# Designing an antibody Fv against a PatA-like N-terminal domain

The target is a bacterial PatA-like N-terminal domain-containing protein.

Target sequence, possibly one domain of the protein: MGGVKGRLKDMSLVDIIQIFNAERKTAAIHLGSEMGYGRIYMKNGSVVHAVYREFAGVEAFYQLLAWKDGEFEVEPDAASPDKTITGSPEGLILEGLRRLDESRGKEEQGGHVGDMESIRLINRLLELGILEKV

Starting Fv, with VH and VL each numbered sequentially: VH: EVQLQQSGTVLARPGASVKMSCEASGYTSTRNAMHWLKKRPGQGLEWIGTIYDEGILISYNQRFKGKAKLTAVTSTSTAYMELSSLTNEDSAVYYCTRTDEGETGQEELAYWGQGTTLTVSS VL: DIQMTQTTSSLSASLGDRVTISCRASQDIGKYLTWYQQKPDGTVKLLIYYASNLESGVPSRFSGSGSGTDYSLTISNLEQEDVANYFCQQDQKFPLTFGGGTKLEIK

Predicted structure:
Amino acid sequence: MGGVKGRLKDMSLVDIIQIFNAERKTAAIHLGSEMGYGRIYMKNGSVVHAVYREFAGVEAFYQLLAWKDGEFEVEPDAASPDKTITGSPEGLILEGLRRLDESRGKEEQGGHVGDMESIRLINRLLELGILEKV
Amino acid sequence: EVQLQQSGTVLARPGASVKMSCEASGYTSTRNAMHWLKKRPGQGLEWIGTIYDEGILISYNQRFKGKAKLTAVTSTSTAYMELSSLTNEDSAVYYCTRTDEGETGQEELAYWGQGTTLTVSS
Amino acid sequence: DIQMTQTTSSLSASLGDRVTISCRASQDIGKYLTWYQQKPDGTVKLLIYYASNLESGVPSRFSGSGSGTDYSLTISNLEQEDVANYFCQQDQKFPLTFGGGTKLEIK
């Protein structure tokens, strides 16, 4: 249960959160990359707090979701110093991925690439059982 | 008030190793980052690496991988840097610096130690 | 690595003057730019973070501005205690990198 570490290329932050949600883990996820250092707290499977640079809460969480490279290390049973995030992990992940898609769309100007990636991500979430069809 | 006290001046010969310390006081959180910097005369500062949260994560400048090793001891609030295989290029003043109390993930260098001078001579 | 350049290595000014010190990054650093003051005794103080935010306890005569690759520190109403070396640092991307500094002297 404790001391899991690895690379974000091998196990994405989304994957880590999904597993910890399913297993109702309480832990801190430490993240490091060329973009800096961040920390996400989970309590009983829910994301409850995050910190990164000047950001705290949901904004820190969304910034960290954008990381494709880096390392992580899990601190099991770590208590969060605060509760700044509410809502389901699935909802937080979906909103975070939507923000990434909008950012990429703006950079590509008139690009349908962002729409295609959003569709692919939604389909993957449906396949994984994280999202349910309405 | 956060204070950083660094170990004293070191004289060393080429090929040796040195371990210098940075003792922190005046803070209440274990959630912190300690940065290590190198300053040679006539040159700008170089970032060596950062040790986060008492060693849970350590990030190195690629140019110092294998040269520098960062560690920390929680019970004494002391961070350490070991430099190995010393050459004249390692002669410098070395600083430890730290982010503000209670902040995490930030890379601003709010508190500075007084520096440790290392002189490597043949 | 992101190179930080301060082309002016030294600057002389009179008490009461307004001075501006420049720092340029080799690529966009998204306002992740910090200014430091190093006094002659070697002590270092953080002045400005995130390009324009004044650190607590720093006099309001200090200000920062800029975006993208070009940043400035402005000191208004120069005082004798402002004799120091001023250098910038970026933390947009590791490795952290620093400007070479600008030494400010009073005439």

All structures and binding outcomes here are a computer model's predictions about the interface, not measurements.

1. The first candidate makes the change VL K93L in CDR-L3, and predicted affinity is much lower. The lysine lies against target E34 and forms a salt bridge with it. Leucine offers a hydrocarbon surface but no charge, and the model can no longer place the antibody reliably. The lost charge pair is the likely cause. The starting Fv remains the working design.

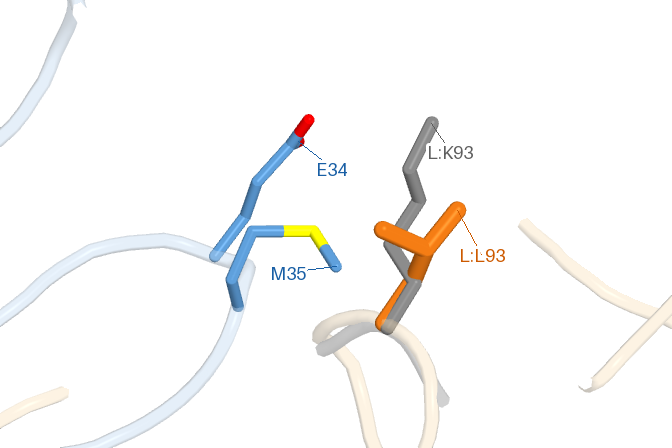
VL K93L overlaid on the earlier pose, with the old side chain in gray, the new one in orange, and target E34 and M35 in blue. Only one of the repeated predictions is pictured each time, with dashes for its possible hydrogen bonds; the text counts only contacts that most of the models share.

2. With VH T104S and VH Q106D, both in CDR-H3, predicted binding is essentially unchanged. The threonine rests on target V51, whereas the smaller serine only grazes target R53 and E54. The aspartate forms a salt bridge with target R39, where the glutamine had no stable partner. However, VH G105 loses its backbone hydrogen bond to target R53, and VH E108 comes near the similarly charged target E54. Gains and losses may cancel, and neither change is kept.

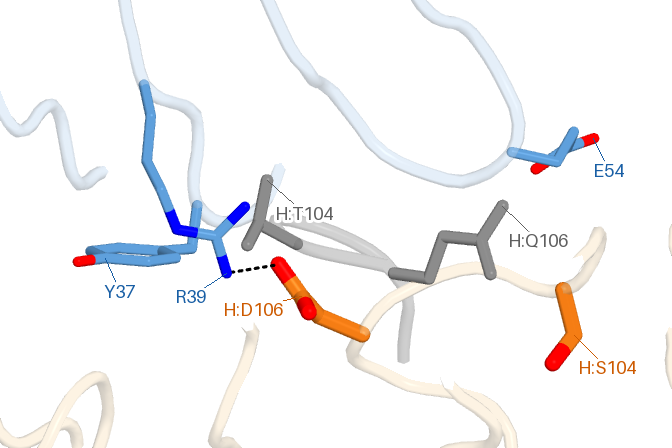
VH T104S and VH Q106D in the new pose, with target Y37, R39 and E54.

3. VH E101Y, also in CDR-H3, comes out far ahead in the prediction. The glutamate has no lasting contact with the target, while the tyrosine lies against target Y37 and R39, both on a strand. An aromatic ring suits these neighbors because it can pack against another ring or the flat end of an arginine. That added surface probably outweighs the loss of a hydrogen bond between VH D53 and target H30. This candidate becomes the working design.

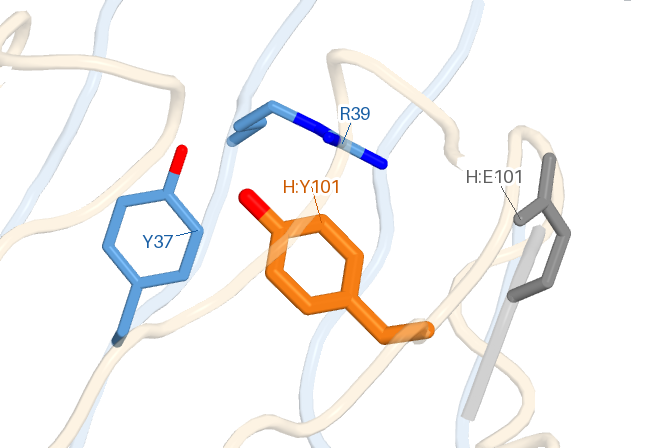
VH E101Y in the new pose, with target Y37 and R39.

4. Pairing VL Y32W in CDR-L1 with VL D91A in CDR-L3 sharply reduces predicted binding. The tyrosine sits against target R53 and E54 and hydrogen bonds to the latter, while VL D91 has a backbone hydrogen bond with target R53. The candidate has no dependable bound structure. Tryptophan is bulkier and lacks the hydroxyl, and alanine removes a negative charge near an arginine, so either could be responsible. Both are dropped.

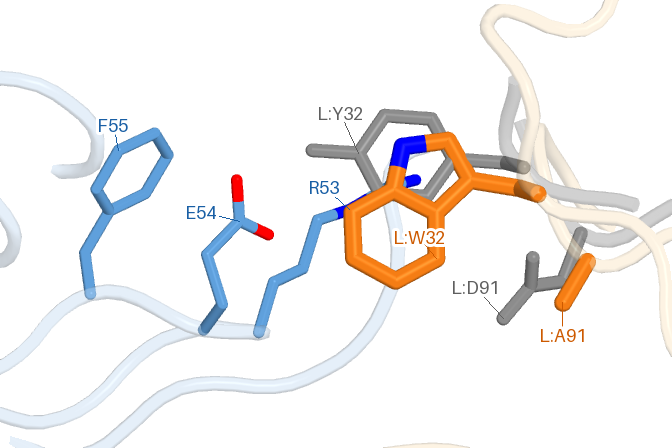
VL Y32W and VL D91A, with target R53, E54 and F55.

5. The combination of VH R31H, VH E103G and VL F94P is predicted to be very harmful. In the working design, VH R31 in CDR-H1 forms a salt bridge with target E75, and VH E103 in CDR-H3 touches target P81. VL F94 in CDR-L3 covers target E34 and G36, sharing a backbone hydrogen bond with the glutamate. Histidine is mostly uncharged, glycine loosens a loop, and proline has no backbone NH to donate. Any of these might explain why the model finds no convincing complex, and none is retained.

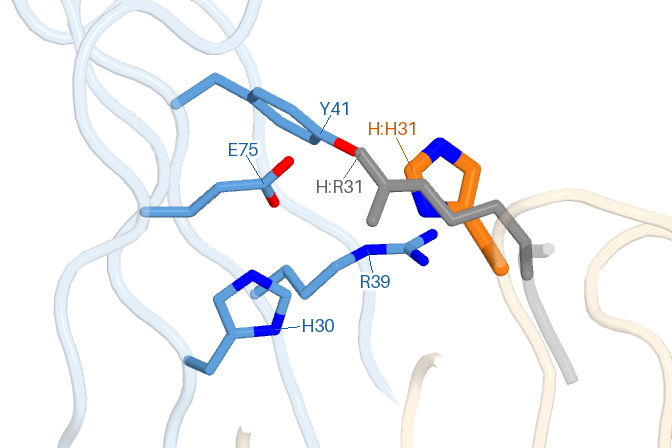
VH R31H overlaid on the earlier pose, with target H30, R39, Y41 and E75.

6. Two CDR-H2 changes, VH Y52F and VH I58Y, together fall far behind in the prediction. VH Y52 leans on target Y37, and VH I58 only brushes target E71. One change removes a hydroxyl and the other puts a large ring at the edge of the interface. The resulting placement is too uncertain to read, and the old contacts do not explain so large a drop. The working design stays as it is.

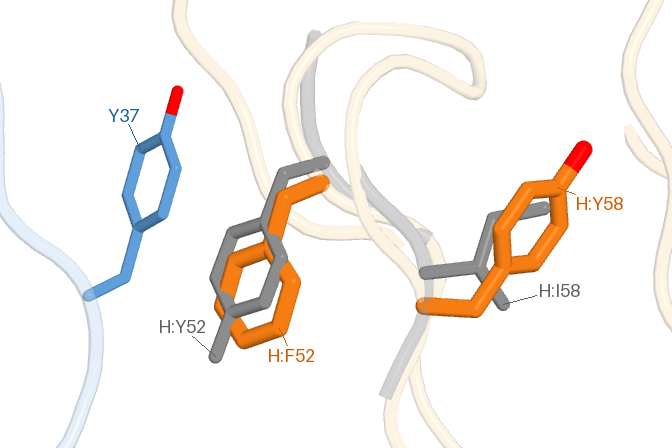
VH Y52F and VH I58Y, with target Y37.

7. For VH R31K, VH I58P and VL F94N together, predicted affinity is far lower. Lysine keeps the charge that pairs with target E75 but has a shorter reach. Proline restricts the CDR-H2 backbone near target E71, and asparagine replaces the ring lying over target E34 and G36. With three changes and no trustworthy model of the complex, the loss cannot be assigned to any one of them. The candidate is set aside.

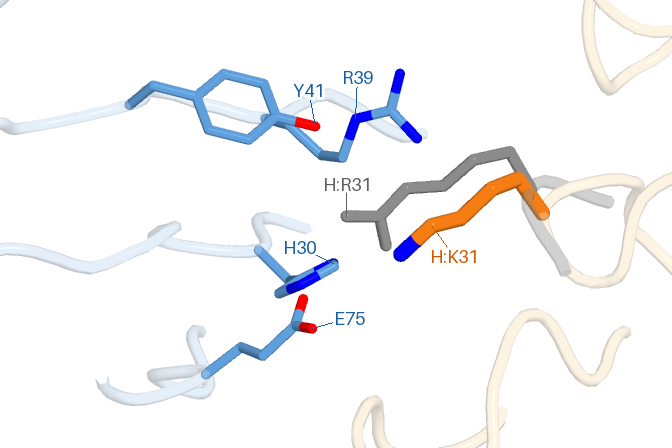
VH R31K overlaid on the earlier pose, with target H30, R39, Y41 and E75.

8. The next candidate carries VH I56N and VL D91E, and predicted binding is greatly reduced. The CDR-H2 isoleucine provides a nonpolar surface for target H30, which asparagine would probably match less well. At VL 91, which has a backbone hydrogen bond with target R53, glutamate preserves the charge but lengthens the side chain. No clear binding arrangement emerges, and either change could be at fault. Neither goes forward.

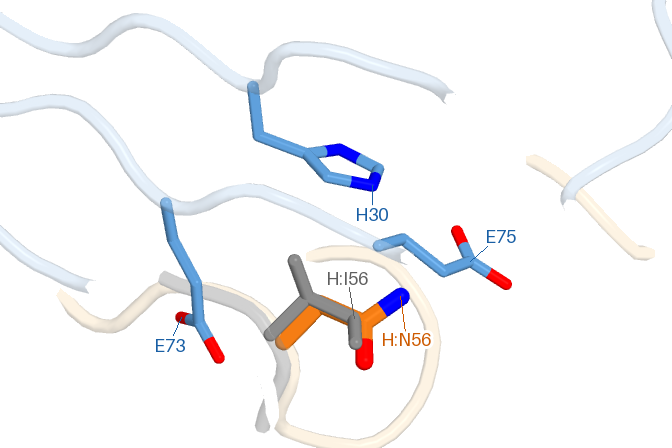
VH I56N, with target H30, E73 and E75.

9. With VH L57M in CDR-H2 and VH G105Q in CDR-H3, predicted affinity is higher. Methionine keeps the leucine's contacts with target H30, L31 and G32 and also reaches target Y37, E71 and F72, as a long, flexible side chain can across neighboring strands. Where the glycine only skims the surface, glutamine lies along target Y37, V51 and Y52, hydrogen bonds to target R39, and pairs its backbone with that of target R53. VH I56 and VH T104 gain contacts too, though VH Y101 loses touch with target R39. Broader packing plausibly explains the gain, and both changes enter the working design.

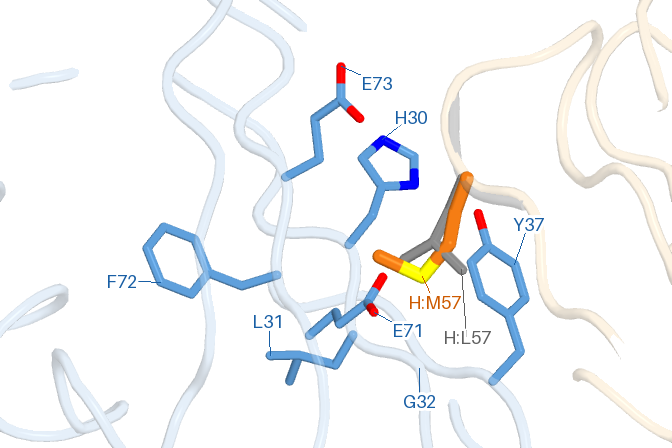
VH L57M, with target H30, L31, G32, Y37, E71, F72 and E73.

10. VH E103Q and VL Y50W are predicted to be harmless as a pair, but bring no benefit. VH E103 is by now only in glancing contact with target V51 and A56, and the glutamine finds no regular partner. In CDR-L2, tryptophan settles against target E54, which the tyrosine hardly reaches. Both positions appear peripheral, and the changes are not adopted.

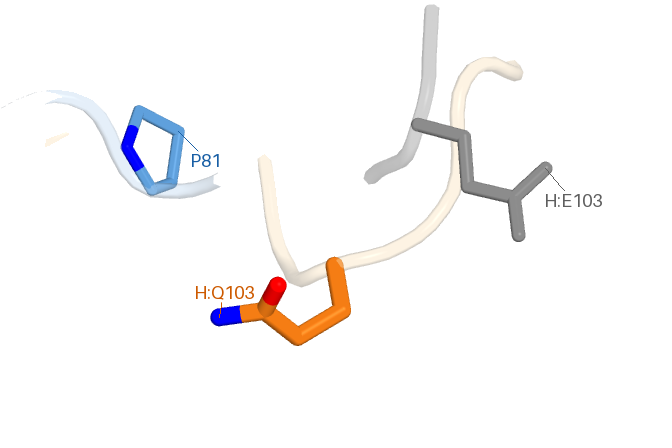
VH E103Q in the new pose, with target P81.

11. A candidate with VH R31Y and VH E107D comes out far behind in the prediction. Tyrosine still lies against target R39 and avoids the arginine's like-charge encounter with it, but gives up the salt bridge to target E75. In CDR-H3, VH 107 merely trades a faint contact with target Y37 for one with target G36. VH I56 also loses target E75, and VH Q105 loses target R39 and V51. The missing salt bridge is a reasonable suspect, although it is not tested alone. Both changes are discarded.

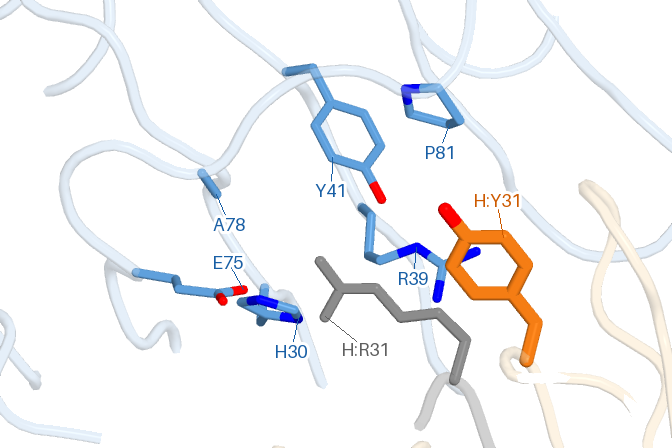
VH R31Y, with target H30, R39, Y41, E75, A78 and P81.

12. Combining VH Y52H with VH Q106R is predicted to be helpful. Histidine rests on target Y37 just as the tyrosine does. The arginine makes only light contact with target R53, whereas the glutamine sits against target E54, and VH T104 loses its hydrogen bond to the backbone of target R53. These contacts do not account for the gain, though a positive charge in the acidic CDR-H3 might ease its approach to target E54. The working design takes both changes.

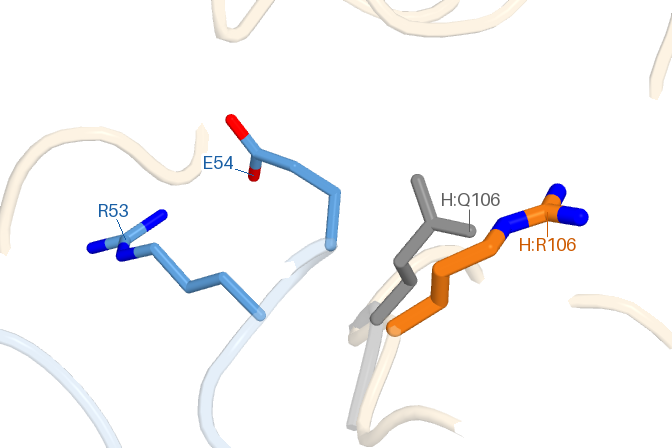
VH Q106R, with target R53 and E54.

13. When VH Q105G, VL Y50L and VL F94N are made together, predicted binding is improved. Returning to glycine gives up the glutamine's packing but keeps the backbone hydrogen bond with target R53. Next door, VH T104 regains its own bond to that backbone and meets target F55, while VH R31 stops packing against target R39. The leucine fits against target E54 more closely than the tyrosine. The asparagine loses target G36, keeps the contacts with target E34, and adds a hydrogen bond to the backbone of target S33.

No single change can take the credit, but VL F94N, also part of candidate 7, is evidently acceptable in this setting. All three are carried forward.

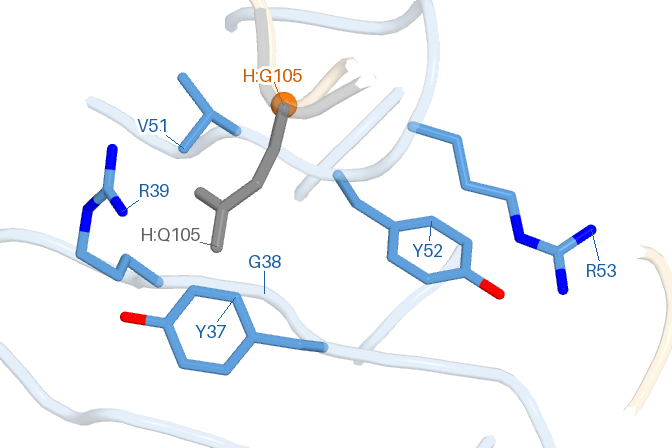
VH Q105G, with target Y37, G38, R39, V51, Y52 and R53.

14. On its own, VL N94L leaves predicted affinity about level. Leucine cannot make the side-chain hydrogen bond to target S33, yet it preserves both the packing and the backbone hydrogen bond with target E34. This suggests that the bond to target S33 is dispensable, or that nonpolar contact makes up for it. The working design keeps asparagine.

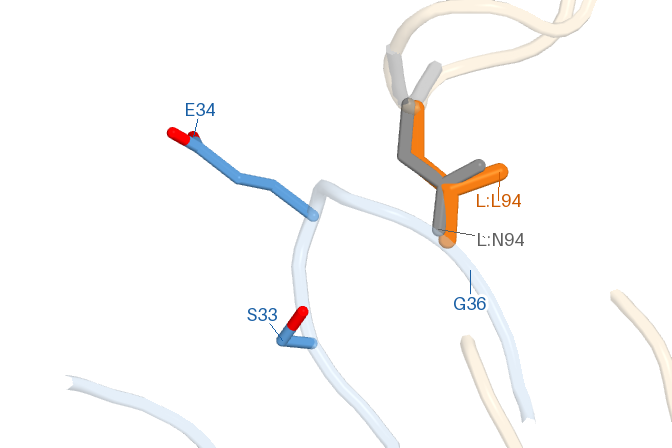
VL N94L, with target S33, E34 and G36.

15. VH D53N in CDR-H2 and VL N94I together come out roughly even in the prediction. Asparagine at VH 53 still hydrogen bonds to target Y37, but loses the salt bridge with target R39 and the contact with target H30. Isoleucine at VL 94 behaves like leucine, holding target E34 while releasing target S33. This salt bridge seems to contribute little overall, perhaps because pairing charges also means stripping water from them. Neither change is kept.

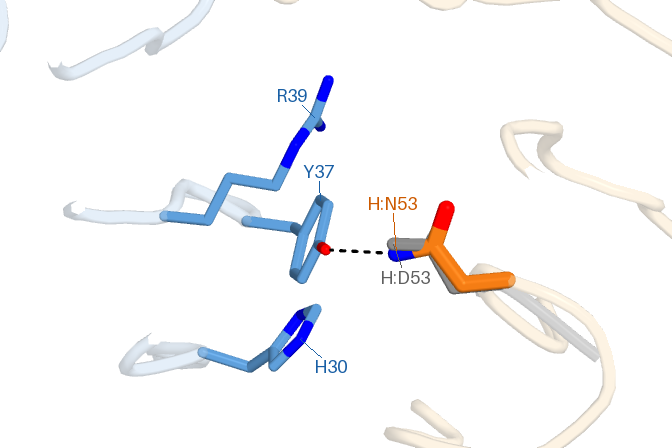
VH D53N, with target H30, Y37 and R39.

16. After VH H52I, predicted binding is about the same. Isoleucine also sits against target Y37, so that contact does not seem to require a ring. VH D53 loses its contacts with target H30, Y37 and R39. In possible compensation, VH R31 packs against target R39, and VH E107 meets target G36 and hydrogen bonds to the backbone of target Y37. The histidine stays.

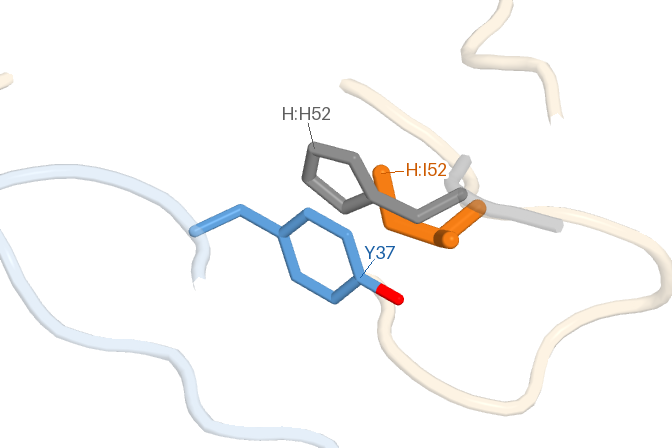
VH H52I, with target Y37.

The best design overall is candidate 13, with a confidently modelled interface and much higher predicted affinity than the starting Fv. It carries VH Y52H, L57M, E101Y and Q106R, along with VL Y50L and F94N. VH 105 is back to its original glycine.

Final sequence: VH: EVQLQQSGTVLARPGASVKMSCEASGYTSTRNAMHWLKKRPGQGLEWIGTIHDEGIMISYNQRFKGKAKLTAVTSTSTAYMELSSLTNEDSAVYYCTRTDYGETGREELAYWGQGTTLTVSS VL: DIQMTQTTSSLSASLGDRVTISCRASQDIGKYLTWYQQKPDGTVKLLIYLASNLESGVPSRFSGSGSGTDYSLTISNLEQEDVANYFCQQDQKNPLTFGGGTKLEIK

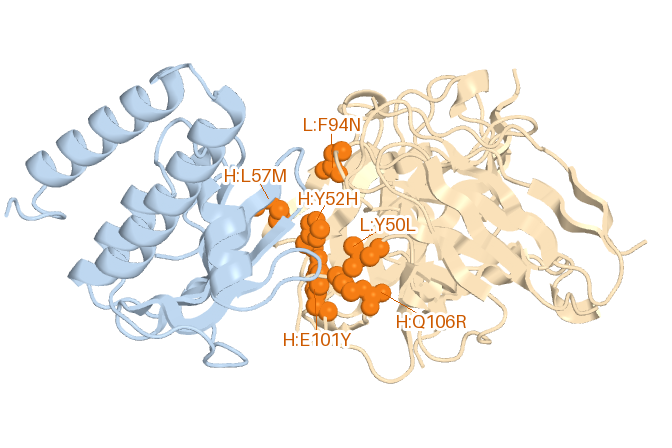
The whole final complex, with the target in pale blue, the binder in pale orange, and side chains that differ from the start as orange spheres.

On the target's strands, the predictions favor broad packing around H30 and Y37. The clearest evidence is for tyrosine in place of glutamate at VH 101, the only improvement traced to a single change. Methionine at VH 57 and isoleucine at VH 56 supply nonpolar surface nearby, although their support comes from combined changes. At VH 52, histidine and isoleucine serve about equally.

Along the target's loops, the favored design uses backbone hydrogen bonds. Target R53 is held this way by VH T104, G105 and R106 and by VL D91 and Q92, while VL Y32 hydrogen bonds to target E54 and VL L50 packs beside it. VL 94 pairs with the backbone of target E34 and accepts asparagine, leucine or isoleucine.

The predictions also favor keeping two positive side chains: lysine at VL 93 for target E34 and, less certainly, arginine at VH 31 for target E75. The negative charge at VH 53 appears optional. Avoid trading VL K93 for a nonpolar residue such as leucine. Be wary of replacing VH R31, VH I56, VH I58, VL Y32 or VL D91, or of putting proline into the contact loops, since each accompanies a large predicted loss, though always alongside other changes.